# Side-chain substitutions in a nanobody designed against DEALK_16500

The target was the nucleoid-associated protein DEALK_16500, or a domain of it: MDFSKVKQAMELKQQLDKIQKELAKIIVEAERGPVKVTANGQQKLISITINPEAVIPAKTKQLEDNILKTINDAMEKAKKESSKQMAGMMGGMGLPGLG

The starting binder was a nanobody, numbered here sequentially along its chain: EVQLLESGGGLVQAGDSLRLSCAASGRTSSIKTMGWFRQAPGKEREFVAAILLSVGITYYADSVKGRFTISRDNAKNTVYLQMNSLKPEDTAIYYCAASSRSVIPLIDGPSGYDYWGQGTQVTVSS

Backbone model:
Amino acid sequence: MDFSKVKQAMELKQQLDKIQKELAKIIVEAERGPVKVTANGQQKLISITINPEAVIPAKTKQLEDNILKTINDAMEKAKKESSKQMAGMMGGMGLPGLG
Amino acid sequence: EVQLLESGGGLVQAGDSLRLSCAASGRTSSIKTMGWFRQAPGKEREFVAAILLSVGITYYADSVKGRFTISRDNAKNTVYLQMNSLKPEDTAIYYCAASSRSVIPLIDGPSGYDYWGQGTQVTVSS
Repeated sequence: MDFSKVKQAMELKQQLDKIQKELAKIIVEAERGPVKVTANGQQKLISITINPEAVIPAKTKQLEDNILKTINDAMEKAKKESSKQMAGMMGGMGLPGLG
Repeated sequence: EVQLLESGGGLVQAGDSLRLSCAASGRTSSIKTMGWFRQAPGKEREFVAAILLSVGITYYADSVKGRFTISRDNAKNTVYLQMNSLKPEDTAIYYCAASSRSVIPLIDGPSGYDYWGQGTQVTVSS
């Protein structure tokens, strides 16, 4: 086994782990009507907040639609900002093609 | 426009506790995030803690985890930094910062914060 290749693989994993930790520091928020969603750059949902006045049994479908759209908005914001920040991080690490 | 006013700094001994306050005024309804940074003499401003105002989720620098606690009182538009087990290395000017942005590029980076206080001095003697 080539020990230099094992060392290179371990160093790459450590760099990728560091990038993941940095992505968690990117915070995004999206809002539609009574729904607010917060997510991070790892595309993890942090919170969903709903104005209690919008919790009406007869309008459940409308609320569901707002929740879905707001989640998708937050995920798109997170993906866009993460791609931007990841390109900067990868460039600083000398890892071309990982933009 | 938003104004931030820090208070509660002072001179204490190692091991002591201190509580900083940051009161926000002006268009405070637009503020989504508040936090604390600090700057020691000859050093760059560094992140301490932040809180997402709507949900109360907190972030801490590794150097202060377990010793400092950030909290909020939304009714007073105020955030607090409870600093326990203070060390001489915590000596710095502490700045309150706020952001109204829906996207913060790095929660622990100063570039995402639009508003800054004038700072309050914390000095910890051994």

All structures and binding effects described here were computed, and none were measured.

## 1. Leucine in place of Val103

With leucine in place of the binder's Val103, the complex was predicted to form far less readily than with the starting design, the first incumbent. This CDR3 valine had packed against target Val28, Lys77 and Glu81, between a strand and a helix. The candidate could not be placed reliably, suggesting little room for a longer side chain.

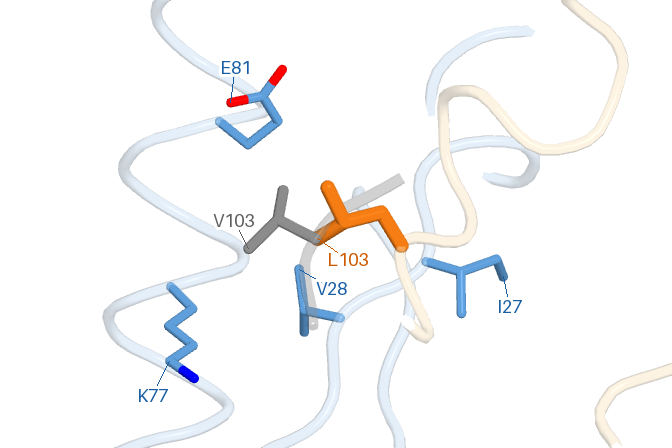
Leucine (orange) in place of Val103 (gray), overlaid on the earlier pose, with target Ile27, Val28, Lys77 and Glu81 in blue. Throughout, dashed lines are the polar contacts of just the one model drawn; some don't hold up in repeat predictions, and the text doesn't count them.

## 2. Asparagine in place of Ile107

The candidate with asparagine in place of Ile107 was expected to bind far less tightly than the incumbent. This CDR3 isoleucine had hydrogen-bonded backbone to backbone with target Lys25 and rested against Lys25 and Ile27. No dependable pose emerged, and a polar amide was probably a poor partner for those hydrocarbon surfaces.

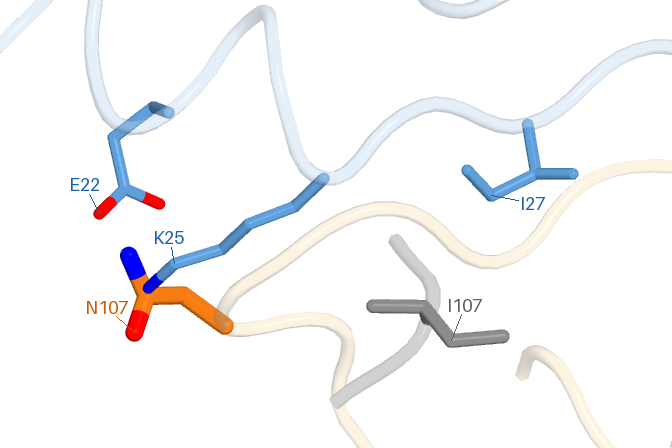
Asparagine in place of Ile107, overlaid on the earlier pose, near target Lys25 and Ile27.

## 3. Asparagine in place of Ser102

According to the model, asparagine in place of Ser102 decreased binding. In CDR3, the serine had paired its backbone with target Glu29 and hydrogen-bonded to Lys77. The candidate docked differently, with asparagine hydrogen-bonding to target Lys13 and Asp17 and lying against Leu16. The original site may have required a smaller residue.

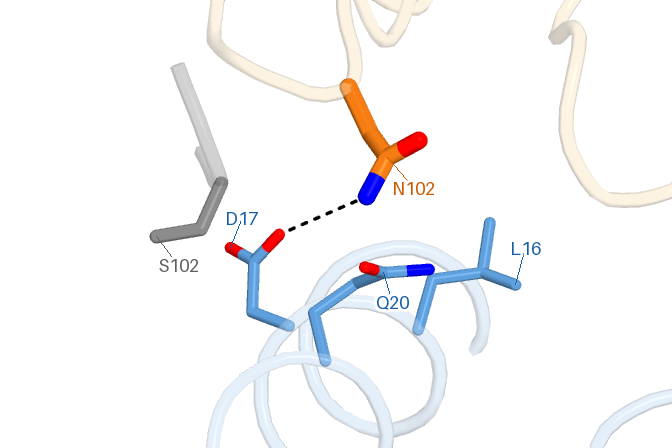
Asparagine in place of Ser102, with the old binder overlaid on the new pose, near target Leu16, Asp17 and Gln20.

## 4. Threonine in place of Tyr59

Predicted affinity was greatly reduced by threonine in place of Tyr59. This CDR2 tyrosine had only grazed target Ile27 and Ile46, yet the candidate had no trustworthy pose. Such light contact did not explain the loss, although the ring may have sheltered the nonpolar patch or supported the binder's loops.

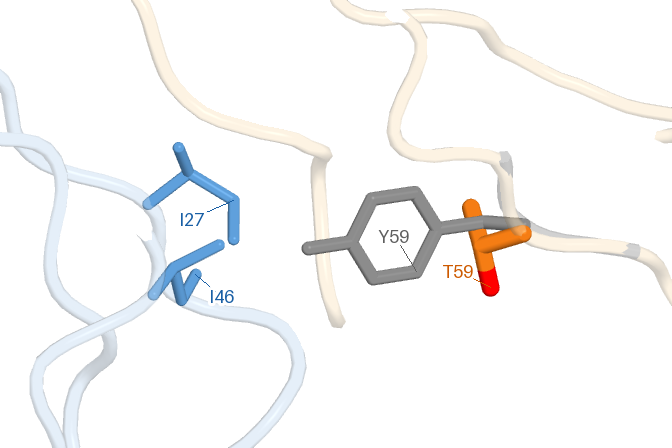
Threonine in place of Tyr59, overlaid on the earlier pose, near target Ile27 and Ile46.

## 5. Lysine in place of Leu52

With lysine in place of Leu52, the modelled complex formed far less readily. The CDR2 leucine had lain against target Ile27, and the candidate's position was uncertain. Burying a charge beside that isoleucine would probably have been costly.

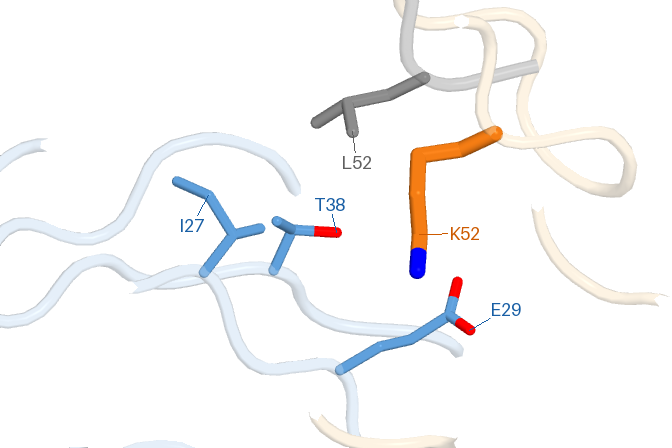
Lysine in place of Leu52, near target Ile27, Glu29 and Thr38.

## 6. Leucine in place of Ile107

The candidate with leucine in place of Ile107 was predicted to bind less tightly than the incumbent. No reliable pose replaced the isoleucine's contacts with target Lys25 and Ile27. The penalty was milder than with asparagine, suggesting that nonpolar character helped, but that isoleucine's strand-favoring branch at the β-carbon also mattered.

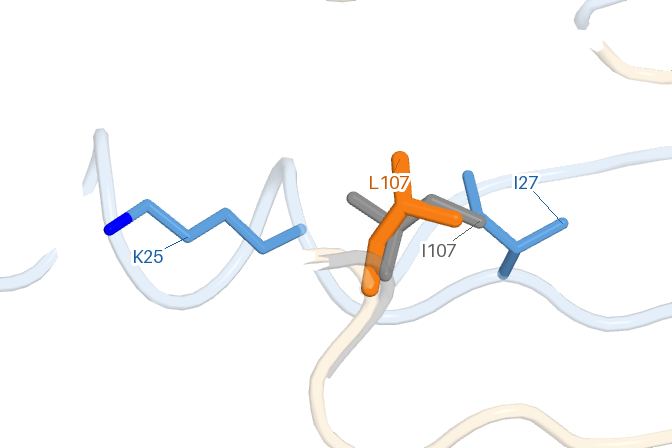
Leucine in place of Ile107, near target Lys25 and Ile27.

## 7. Leucine in place of Pro105

In the model, leucine in place of Pro105 weakened binding. At this CDR3 position both residues merely brushed target Lys25, Ile26, Glu81 and Gln85, so the contacts offered no explanation. The proline ring may instead have held the loop in a suitable shape.

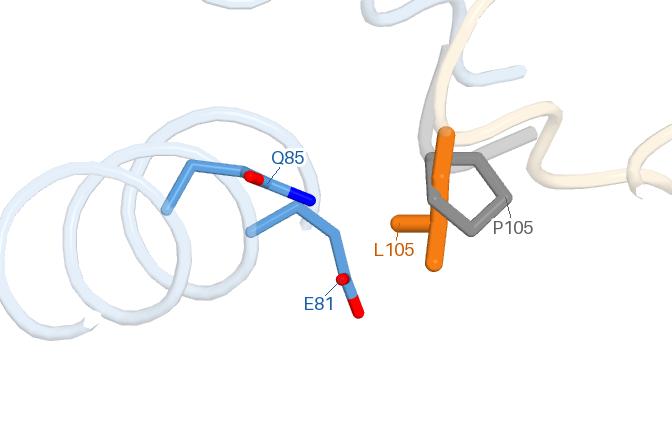
Leucine in place of Pro105, near target Glu81 and Gln85.

## 8. Aspartate in place of Ile107

Computed affinity fell sharply with aspartate in place of Ile107. The candidate lacked a credible pose, although target Lys25 offered an opposite charge. Isoleucine's nonpolar packing against that lysine and Ile27 was apparently worth more than a possible salt bridge.

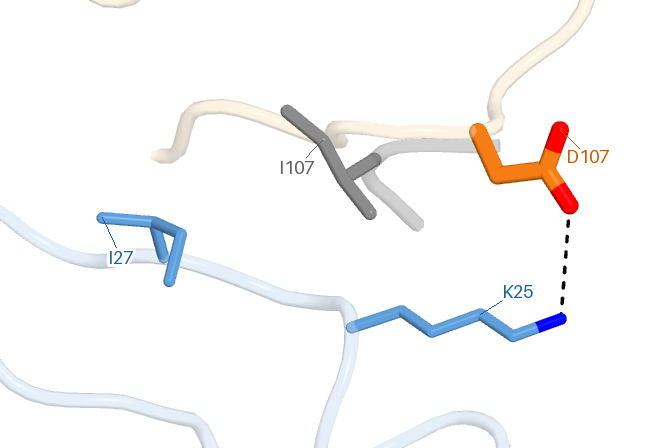
Aspartate in place of Ile107, near target Lys25 and Ile27.

## 9. Arginine in place of Ser54

With arginine in place of Ser54, the complex was expected to form far less readily. This CDR2 serine had been in marginal contact with target Glu29 and Lys36, and the candidate could not be positioned with confidence. Crowding, or repulsion from Lys36, may have outweighed any attraction to Glu29.

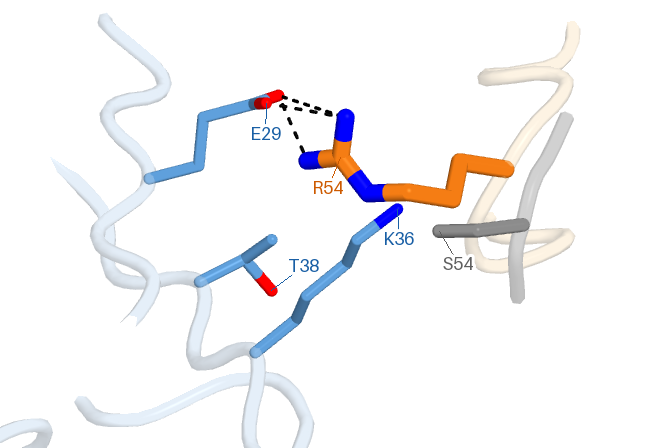
Arginine in place of Ser54, near target Glu29, Lys36 and Thr38.

## 10. Proline in place of Leu106

The candidate with proline in place of Leu106 bound less tightly than the incumbent in the prediction. The CDR3 leucine had leaned on target Lys25, whereas the candidate had no settled pose. A second consecutive proline may have distorted the backbone just before binder Ile107 paired with the target.

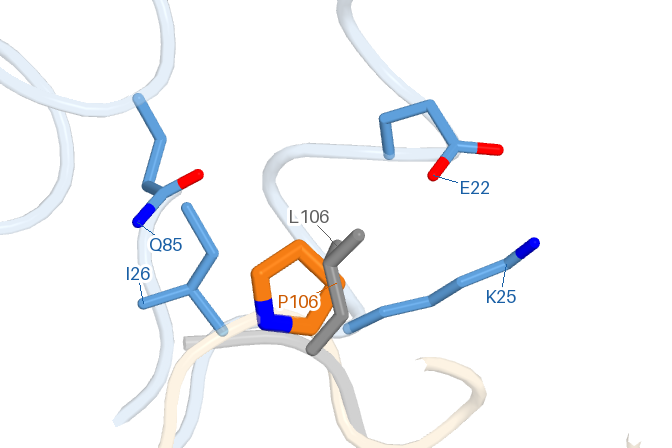
Proline in place of Leu106, near target Glu22, Lys25, Ile26 and Gln85.

## 11. Isoleucine in place of Val103

According to the model, isoleucine in place of Val103 decreased binding. Valine's fit against target Val28, Lys77 and Glu81 gave way to an uncertain pose. Isoleucine kept the β-branch and fared less poorly than leucine, but even one added carbon seemed too much.

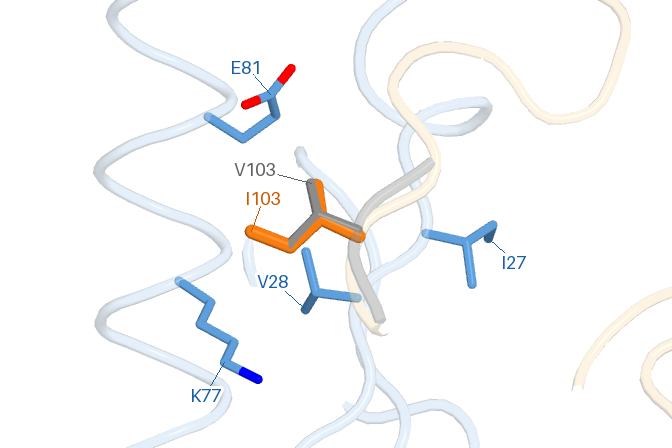
Isoleucine in place of Val103, near target Ile27, Val28, Lys77 and Glu81.

## 12. Serine in place of Val55

Predicted affinity improved with serine in place of Val55, and this candidate became the incumbent. The CDR2 valine had pressed against target Ser47, which the new serine scarcely reached. Since no new contact accounted for the gain, a small, easily hydrated residue may simply have suited this polar spot better.

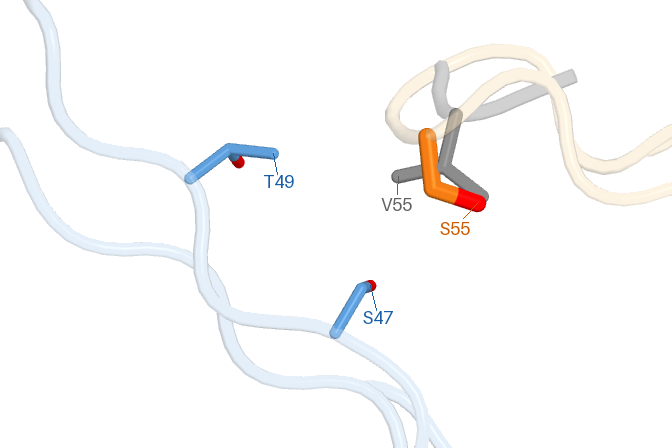
Serine in place of Val55, near target Ser47 and Thr49.

## 13. Tyrosine in place of Ser102

With tyrosine in place of Ser102, the complex was predicted to form far less readily than the incumbent's, which now carried Ser55. Ser102 had hydrogen-bonded to target Glu29 and Lys77, but the candidate yielded no reliable pose. As with asparagine, added bulk probably obstructed the close approach of the backbones.

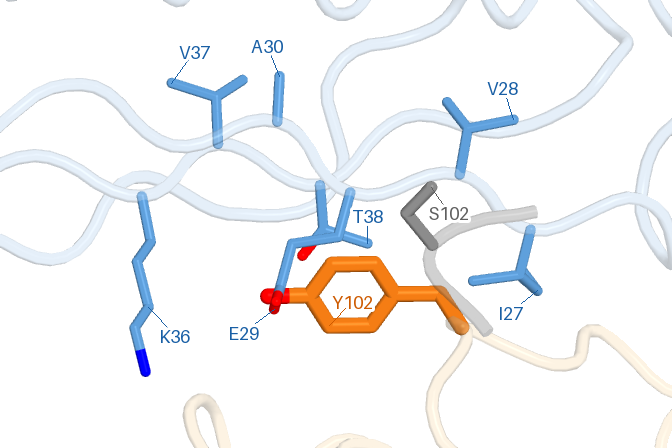
Tyrosine in place of Ser102, overlaid on the earlier pose, near target Ile27, Val28, Glu29 and Lys36.

## 14. Arginine in place of Leu106

The candidate with arginine in place of Leu106 was expected to bind more tightly than the incumbent, and succeeded it, retaining Ser55. Where leucine had packed against target Lys25, arginine formed a salt bridge with Glu22 on the adjoining helix. Binder Pro105 also gained a backbone hydrogen bond to target Gln85. These gains apparently outweighed the arginine's proximity to the positive charge of Lys25.

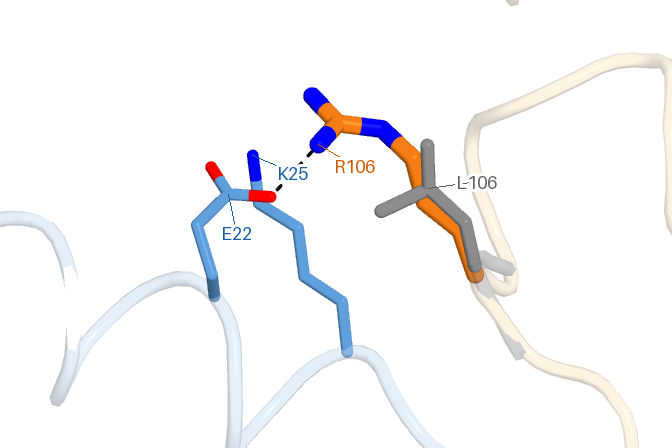
Arginine in place of Leu106, near target Glu22 and Lys25.

## 15. Aspartate in place of Ile107, alongside Ser55 and Arg106

In the model, aspartate in place of Ile107 greatly decreased binding relative to the new incumbent. Isoleucine had still been bonded to the backbone of target Lys25 and packed against Lys25 and Ile27, and the candidate again had no dependable pose. The neighboring arginine evidently could not compensate for the lost nonpolar side chain.

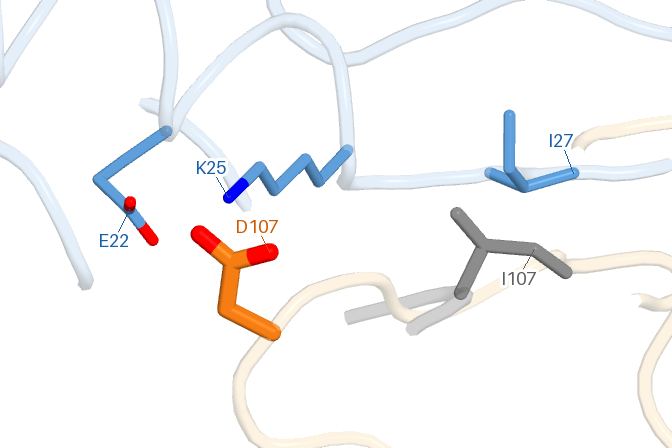
Aspartate in place of Ile107, overlaid on the earlier pose, near target Glu22, Lys25 and Ile27.

## 16. Isoleucine in place of Pro105

Computed affinity was much reduced by isoleucine in place of Pro105. The proline's backbone hydrogen bond to target Gln85 disappeared, leaving only glancing contact with Lys25 and Ile26. Together with the leucine result, this suggested that proline's backbone constraint mattered more than nonpolar bulk.

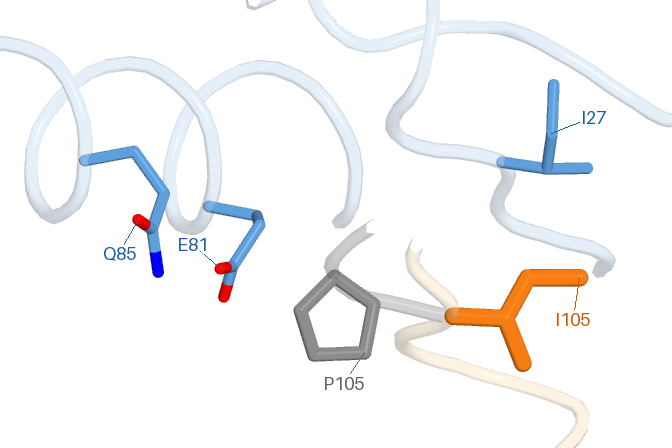
Isoleucine in place of Pro105, near target Ile27, Glu81 and Gln85.

## 17. Tyrosine in place of Leu52

With tyrosine in place of Leu52, the modelled complex formed less readily. Tyrosine kept leucine's contact with target Ile27, reached Glu29 and Thr38, and hydrogen-bonded to Glu29. Binder Lys32 also came to rest against Glu29, but binder Ser54 lost the hydrogen bond it had made to that residue in the incumbent. The ring may have displaced a better arrangement, so that broader contact brought no benefit.

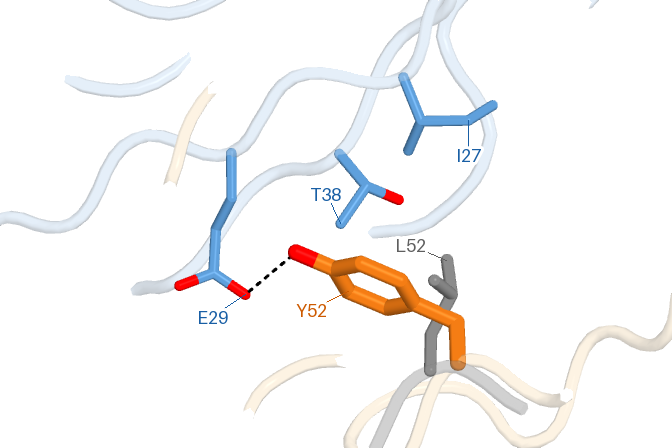
Tyrosine in place of Leu52, near target Ile27, Glu29 and Thr38.

## What the predictions favored

The best design carried serine in place of Val55 and arginine in place of Leu106. Its interface was modelled with confidence, and its predicted binding far exceeded that of the starting design.

Its sequence was: EVQLLESGGGLVQAGDSLRLSCAASGRTSSIKTMGWFRQAPGKEREFVAAILLSSGITYYADSVKGRFTISRDNAKNTVYLQMNSLKPEDTAIYYCAASSRSVIPRIDGPSGYDYWGQGTQVTVSS

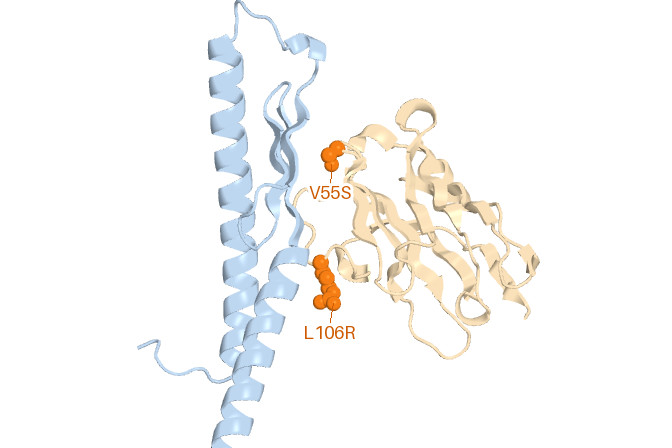
The final complex, with the target in pale blue, the binder in pale orange and the substituted side chains as orange spheres.

The predictions favored a CDR3 running along the target's strand edge, with binder Ser102, Ile104 and Ile107 pairing backbones with target Glu29, Ile27 and Lys25, respectively. This stretch appeared to need a small serine at 102, a compact valine at 103, proline at 105 and isoleucine at 107. In CDR2, binder Leu52 and Tyr59 covered target Ile27, while Ile57 met target Ile46.

Around this core, polar residues were favored: serines at binder positions 54 and 55, and a long, positive side chain at 106 reaching target Glu22. Binder Lys32 and Asp108 formed salt bridges with target Glu29 and Lys25, although they, like Ile57 and Ile104, were never varied.

The predictions argued against enlarging binder residues 54, 102 or 103, putting lysine or tyrosine at 52, trading Tyr59 for threonine, and replacing Pro105 or adding a proline at 106. At 107, even leucine was disfavored, and polar or charged side chains much more so.